Designing a minibinder against an ESX-1 secretion-associated protein

A tryptophan on one of its helices is the landmark of the binding site on this ESX-1 secretion-associated protein from Pseudonocardiaceae. Beside it sit a lysine and a histidine, and beyond them runs a long, leucine-rich surface.

Target: MAPTKIHMAPARTDQAGADLAALVEQAQKTTAALFGSTDIAAAGNSGWLSATALTTCGQKWHDHLKSLENTTSALAWSVRKAARLYNTADQEAQRRLQEVLENMTRQ

Starting binder, 73 residues: MSKEEEMKKIIKKILKAVKKTYEKVMGGDDDIEKAFKEFEEAVDDEDELFDATDKFLKKVLEKIKKAIKEKNQ

Co-folded model of the target and the binder:
């Protein structure tokens, strides 16, 4: 049975969360670029570049990417919050963090 | 470079980053490695890919939640 506890110093945990958040932000920009000539569509006209004109295979992918990016961003935030709670060693703050994580795994 | 390949790249990049973050915070974990391998093997069918991606993220979240709970003792 391997130990399953958090082993790293709070600053290193915080940096890991920050790095993940930055990567997700770049992924969100790349996703927007892939699906979002929405600025061009808004500037031209609302109508002929509707969802059916962009890409017929992309709707499921766009929705999945947005969901993944949002969930991963929330994970990055939770990792950084955990790092702060470990630094302060506050029992009440740890209890609150646990509630947030349970809500994430519930849905 | 097809749009589908670019989207798969984004998913893979995110999941690799999540796995790397887990390793930094929690250390190596055989269950996480298995779930990531299932994701890598699921690239041929988009529904299977989406399901494997969600399964991997859920497992990471559950493991982190469990580790934080055990630290409270």
């Amino acid at each position: 049975m391997a130990p399953t506890k958090i082993h790293m110093a709070p600053a290193r945990t915080d940096q890991a969360g920050a790095d993940l958040a930055a990567l997700v932000e770049q992924a969100q920009k790349t996703t927007a670029a892939l699906f979002g000539s929405t600025d061009i569509a808004a500037a031209g006209n609302s109508g002929w570049l509707s969802a059916t004109a962009l890409t017929t295979c992309g709707q499921k992918w766009h929705d999945h990417l947005k969901s993944l990016e949002n969930t991963t961003s929330a994970l990055a935030w939770s990792v950084r919050k955990a790092a702060r709670l470990y630094n302060t060693a506050d029992q009440e703050a740890q209890r609150r963090l646990q509630e947030v994580l349970e809500n994430m795994t519930r849905q | 470079m097809s749009k589908e390949e670019e989207m798969k790249k984004i998913i893979k990049k995110i999941l690799k980053a999540v796995k790397k973050t887990y390793e930094k915070v929690m250390g190596g974990d055989d269950d996480i490695e298995k779930a990531f391998k299932e994701f890598e093997e699921a690239v041929d069918d988009e529904d299977e890919l989406f399901d494997a991606t969600d399964k991997f993220l859920k497992k990471v979240l559950e493991k982190i939640k469990k580790a934080i709970k055990e630290k409270n003792q």

The binder lays its first and third helices along this surface, and both meet that tryptophan, target W61. All structures and changes in binding described here are computed, not measured. Each variant makes substitutions in the best binder so far, called the template, and is compared with it.

1. V25A+F50W. Binder V25 touches target T13 and makes a backbone hydrogen bond with H7, while binder F50 lies against target K60, W61 and H64. Predicted binding is essentially unchanged, and the template stays. A25 keeps only T13. W50 trades target K60 for L65 and hydrogen-bonds to H64, so a larger ring seems tolerable here.

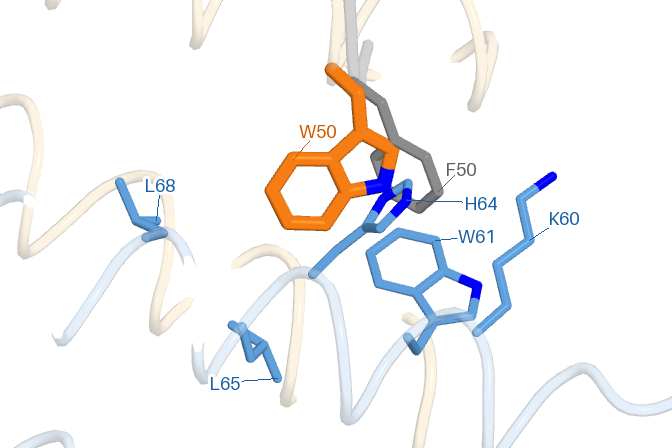
F50W among target K60, W61, H64 and L65, with the old side chain gray, the new one orange and target residues blue. Only one of the repeated predictions is pictured each time, with dashes for its possible hydrogen bonds; the discussion ignores those that don't recur across predictions.

2. I11L+L57G. Binder I11 nestles among target W61, L65 and L68, and binder L57 covers target T71. This variant is a poorer predicted binder. L11 loses the tryptophan, and G57 hardly reaches the threonine. Either loss could be responsible, and glycine may also loosen the third helix.

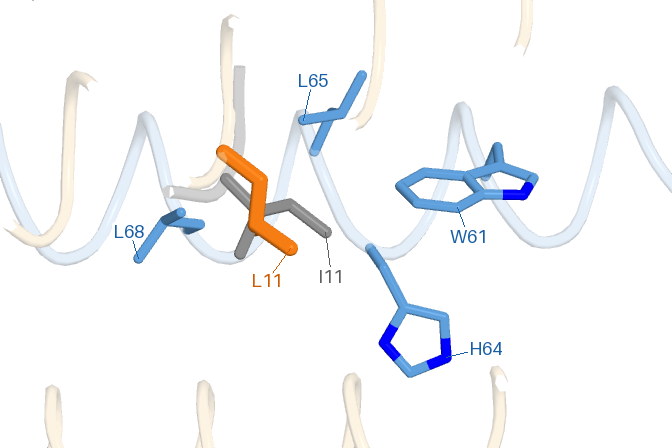
I11L beside target W61, L65 and L68.

3. I14F+E70Q. Binder I14 sits between target A27, L68 and T72, whereas E70 has no steady partner. The result is a far poorer predicted binder. F14 additionally reaches target L23, V24 and E69, and Q70 meets target P3, but binder A17, T21 and K24 lose contacts. The ring may be too bulky, prying the first helix away.

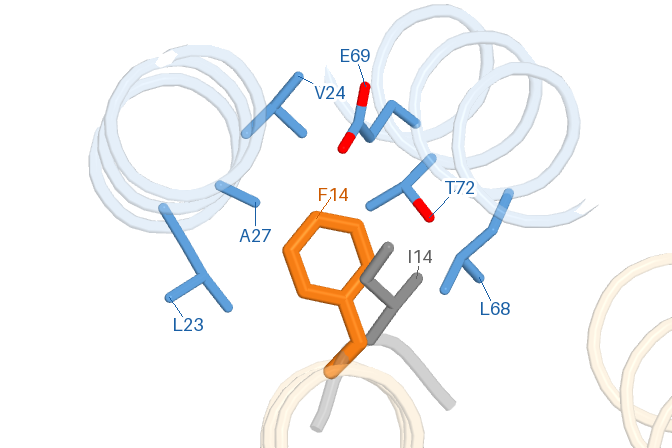
I14F amid target L23, A27, L68 and T72.

4. E6K+K8L. Binder E6 leans on target L34, and binder K8 on target W61. As a predicted binder, the variant is on a par with the template, which stays. K6 keeps its contact despite the reversed charge, and L8 only grazes W61, suggesting that both positions are peripheral.

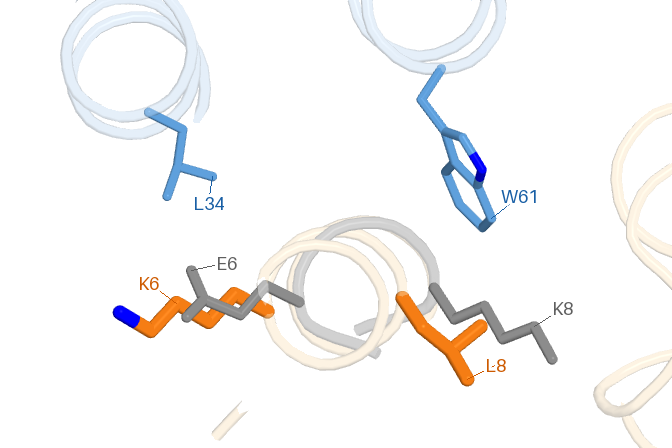
E6K and K8L with target L34 and W61.

5. K66E. Binder K66, in the third helix, makes no lasting contact with the target. The variant is a better predicted binder and becomes the template. E66 merely brushes target T4, although binder M26 now meets target T4 and K5, and binder K65 gains a backbone hydrogen bond to target Q98. The benefit may be indirect or electrostatic, since the glutamate's own contacts do not explain it.

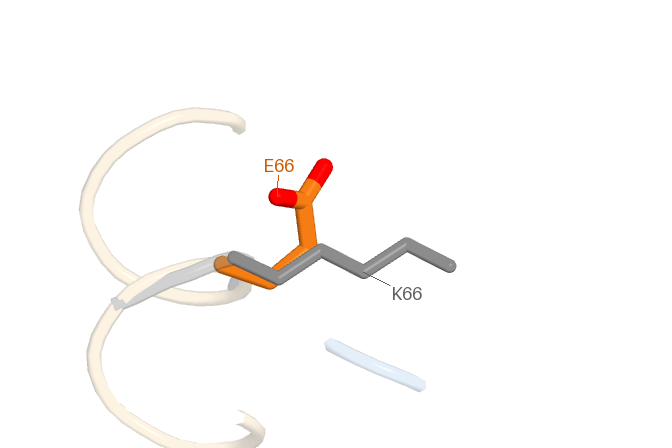
K66E, with no target residue near enough to be drawn.

6. E46D+E70D. Binder E46 forms a salt bridge with target K60 and both touches and hydrogen-bonds to W61. Binder E70 now skims target K5. Shortening both acids gives an equivalent predicted binder, and neither substitution is kept. D46 holds W61 but loses the salt bridge, which therefore looks dispensable, and D70 falls out of contact.

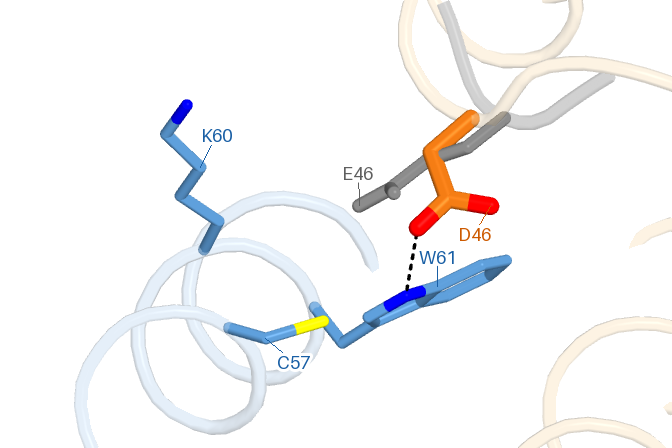
E46D near target K60 and W61.

7. G28L+K63Y. Binder G28, in a loop, lies just within reach of target M1, as binder K63 does of target T4. Predicted binding again stays level, leaving the template as it is. Neither larger side chain finds a steady partner, so the added bulk probably buries little.

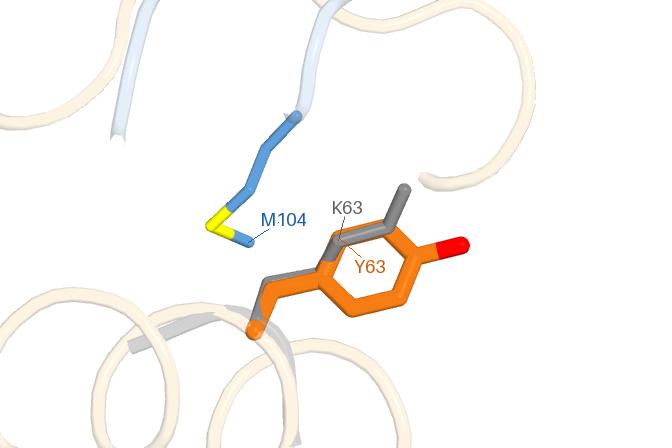
K63Y near target M104, with the old binder superimposed on the new pose.

8. E4V+T21I. Binder E4 rests against target W61, and binder T21, further along the first helix, against target A16 and L20. Together the substitutions make a much poorer predicted binder. Both new residues keep those partners, but binder K24 leaves target A16 and binder L57 leaves target T71. Isoleucine may crowd a close approach between helices, though E4V could share the blame.

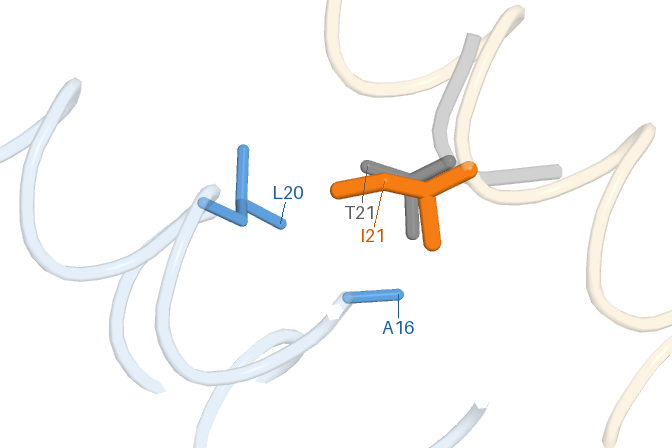
T21I facing target A16 and L20.

9. L15Y+E70Q. Binder L15 has only a glancing contact with target L68, as does binder E70 with target K5. A poorer predicted binder results. Y15 finds no steady partner, and Q70 just skirts target T4 and K5. The pose shifts, separating binder E4 and K8 from target W61, and binder I14 from target L68. That shift may account for the decline, but which substitution drives it is unclear.

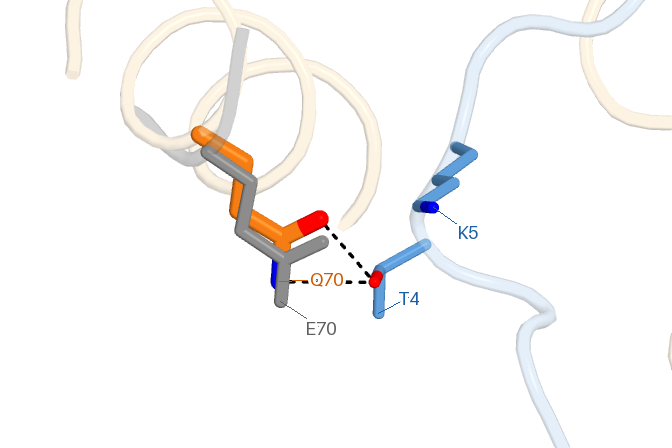
E70Q beside target T4 and K5.

10. F50Y. This adds a hydroxyl to the binder ring that sits against target K60, W61 and H64. The variant is a far poorer predicted binder. Y50 retains only H64, and binder T53 loses its own contact with that histidine. Since tryptophan was tolerated in variant 1, size alone is an unlikely cause. More probably, a polar group at the ring's tip is costly to bury and displaces the ring from W61.

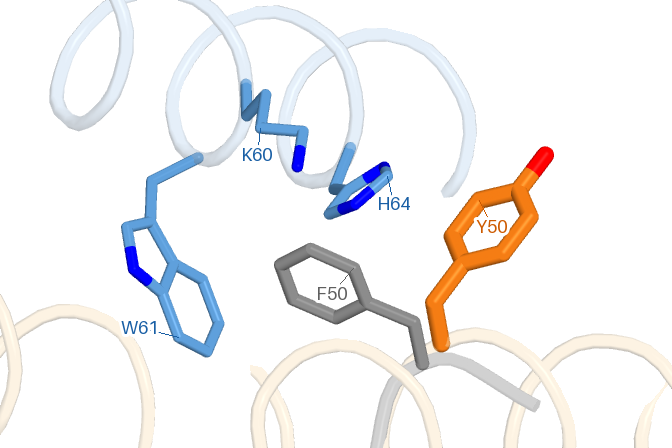
F50Y with target K60, W61 and H64.

11. M26L+I68V. Binder M26 touches target T4, K5 and I6, while binder I68 reaches target I6, A82, L97 and L101. This is a better predicted binder, and both substitutions enter the template. L26 only brushes target M8, and V68 keeps L97 and L101. The reduced contact does not explain the gain, although more compact side chains might ease crowding near the target's N-terminal segment.

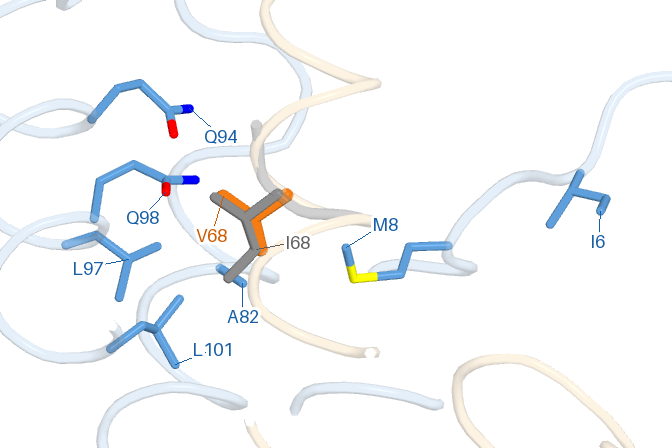
I68V among target I6, A82, L97 and L101.

12. V25A+K71L. Binder V25 now contacts target M8 and T13, and binder K71 lies along target Y86. The pair gives a better predicted binder and is carried forward. A25 keeps T13, while L71 spans target A82 and Y86. Binder T21 also gains target V79, and binder I64 gains target L75. Leucine plausibly suits the nonpolar patch better than lysine, but its contribution is not separated from that of V25A.

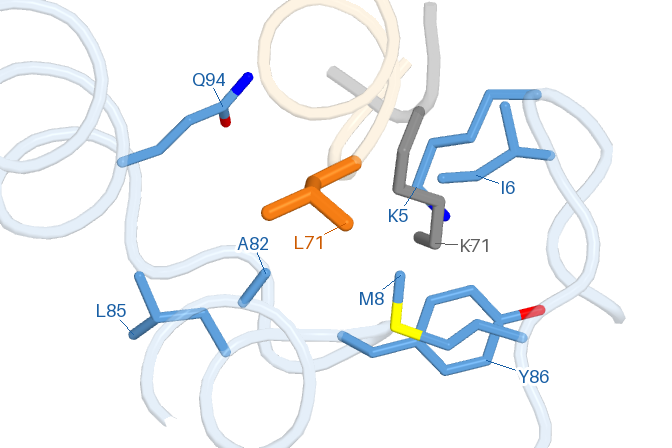
K71L next to target A82 and Y86.

13. K69R+L71K. Binder K69 makes a backbone hydrogen bond with target Q94, and binder L71 covers target A82 and Y86. The variant is a poorer predicted binder. R69 bonds to target Q98 instead. The restored K71 touches Y86 and hydrogen-bonds to its backbone, but gives up A82. This supports a preference for leucine, although the arginine may also matter.

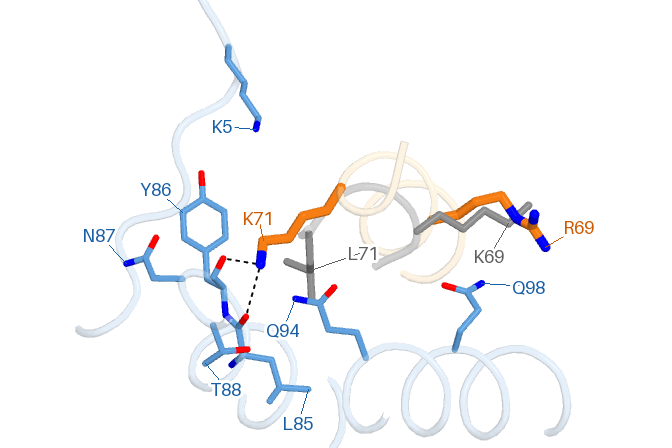
L71K and K69R with target Y86, Q94 and Q98.

14. I14M+K24L. Binder I14 occupies the space between target A27, L68 and T72, and binder K24 touches target A16 with a backbone hydrogen bond to R12. What emerges is a poorer predicted binder. M14 gains target L23 and E69 but loses T72, and L24 loses the hydrogen bond. Like phenylalanine, methionine may fit less snugly than the compact isoleucine, though K24L could contribute.

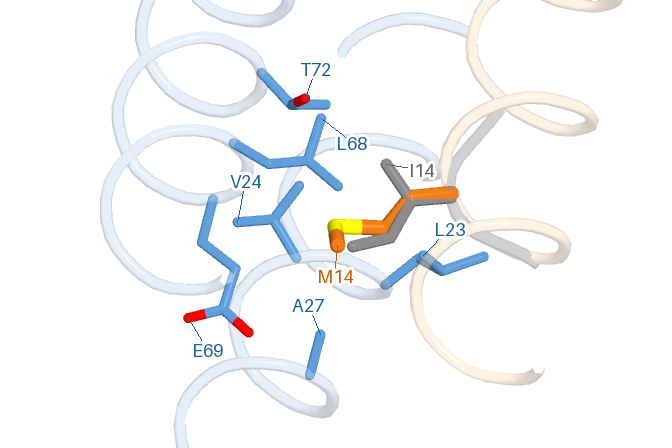
I14M amid target L23, A27, L68, E69 and T72.

15. T21I+E62Q. Binder T21 is now set among target A16, L20 and V79, and binder E62 rests on target T105. This variant is a much poorer predicted binder. I21 loses V79, Q62 scarcely reaches T105, and binder K24 again leaves target A16. Large declines with different partner substitutions point to T21I, probably because the space is too tight for isoleucine.

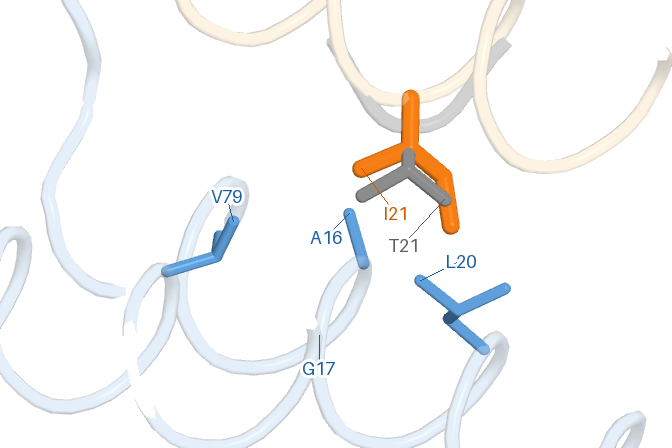
T21I near target A16, L20 and V79.

16. D54E+K58Q. Binder D54 hydrogen-bonds to target H64, and binder K58 to the backbone of target T105. The variant is neither a better nor a poorer predicted binder, and is not kept. E54 loses the histidine, while Q58 bonds to the backbone of target M104. These polar contacts appear to be negotiable.

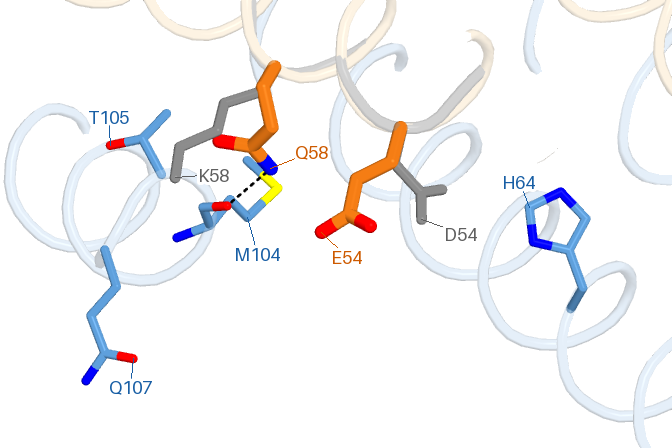
K58Q and D54E with target H64, M104 and T105.

17. I11T+K24Y. Binder I11 is surrounded by target W61, L65 and L68, and binder K24 engages target R12 and A16. The combination is a poorer predicted binder. T11 keeps L68 and hydrogen-bonds to target H64, but loses W61 and L65. Y24 touches R12 and A16 without the backbone bond. The new hydrogen bond probably cannot repay the lost hydrophobic contact, though either substitution may be at fault.

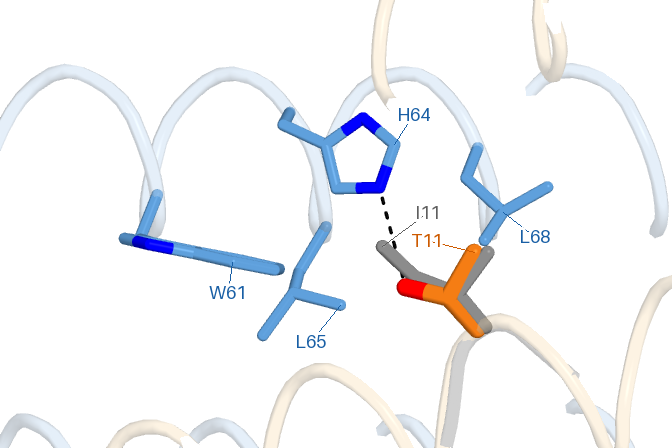
I11T beside target W61, H64, L65 and L68.

18. I14N+V18A. Binder I14 fits against target A27, L68 and T72, and binder V18, a turn away, against target L20. The variant is a far poorer predicted binder. No reliable pose emerges, so new contacts cannot be assigned. Making one residue polar and shrinking the other probably strips too much hydrophobic surface from the middle of the interface.

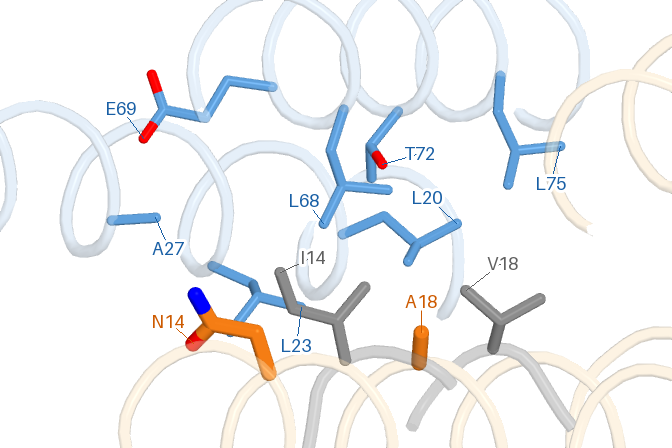
I14N and V18A with target L20, A27, L68 and T72.

The best design is variant 12, carrying V25A+M26L+K66E+I68V+K71L. It is a far better predicted binder than the starting design, and its interface is modelled with confidence.

Final binder: MSKEEEMKKIIKKILKAVKKTYEKALGGDDDIEKAFKEFEEAVDDEDELFDATDKFLKKVLEKIKEAVKELNQ

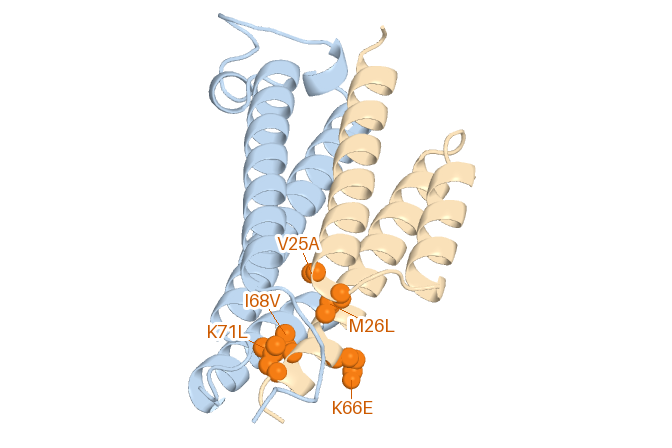
The final complex, with the target pale blue, the binder pale orange and side chains that differ from the start as orange spheres.

For this target, the predictions favor a closely fitted hydrophobic stripe along the binder's first helix: I11 against target W61, L65 and L68, I14 between target A27, L68 and T72, and V18 on target L20. A small threonine suits position 21, and lysine is the safer choice at 24. On the third helix, position 50 calls for an aromatic ring that stays against target W61, as phenylalanine and tryptophan do. Near the binder's C terminus, the predictions favor glutamate at 66, valine against target L97 and L101 at 68, and leucine over target A82 and Y86 at 71, together with A25 and L26 on the first helix.

Polar binder positions such as 6, 46, 54 and 58 look forgiving. The predictions argue against tyrosine at 50, isoleucine at 21, longer or polar residues at 14, leucine or threonine at 11, and glycine at 57. Only the tyrosine was tested alone, so the other cautions remain inferences from paired substitutions.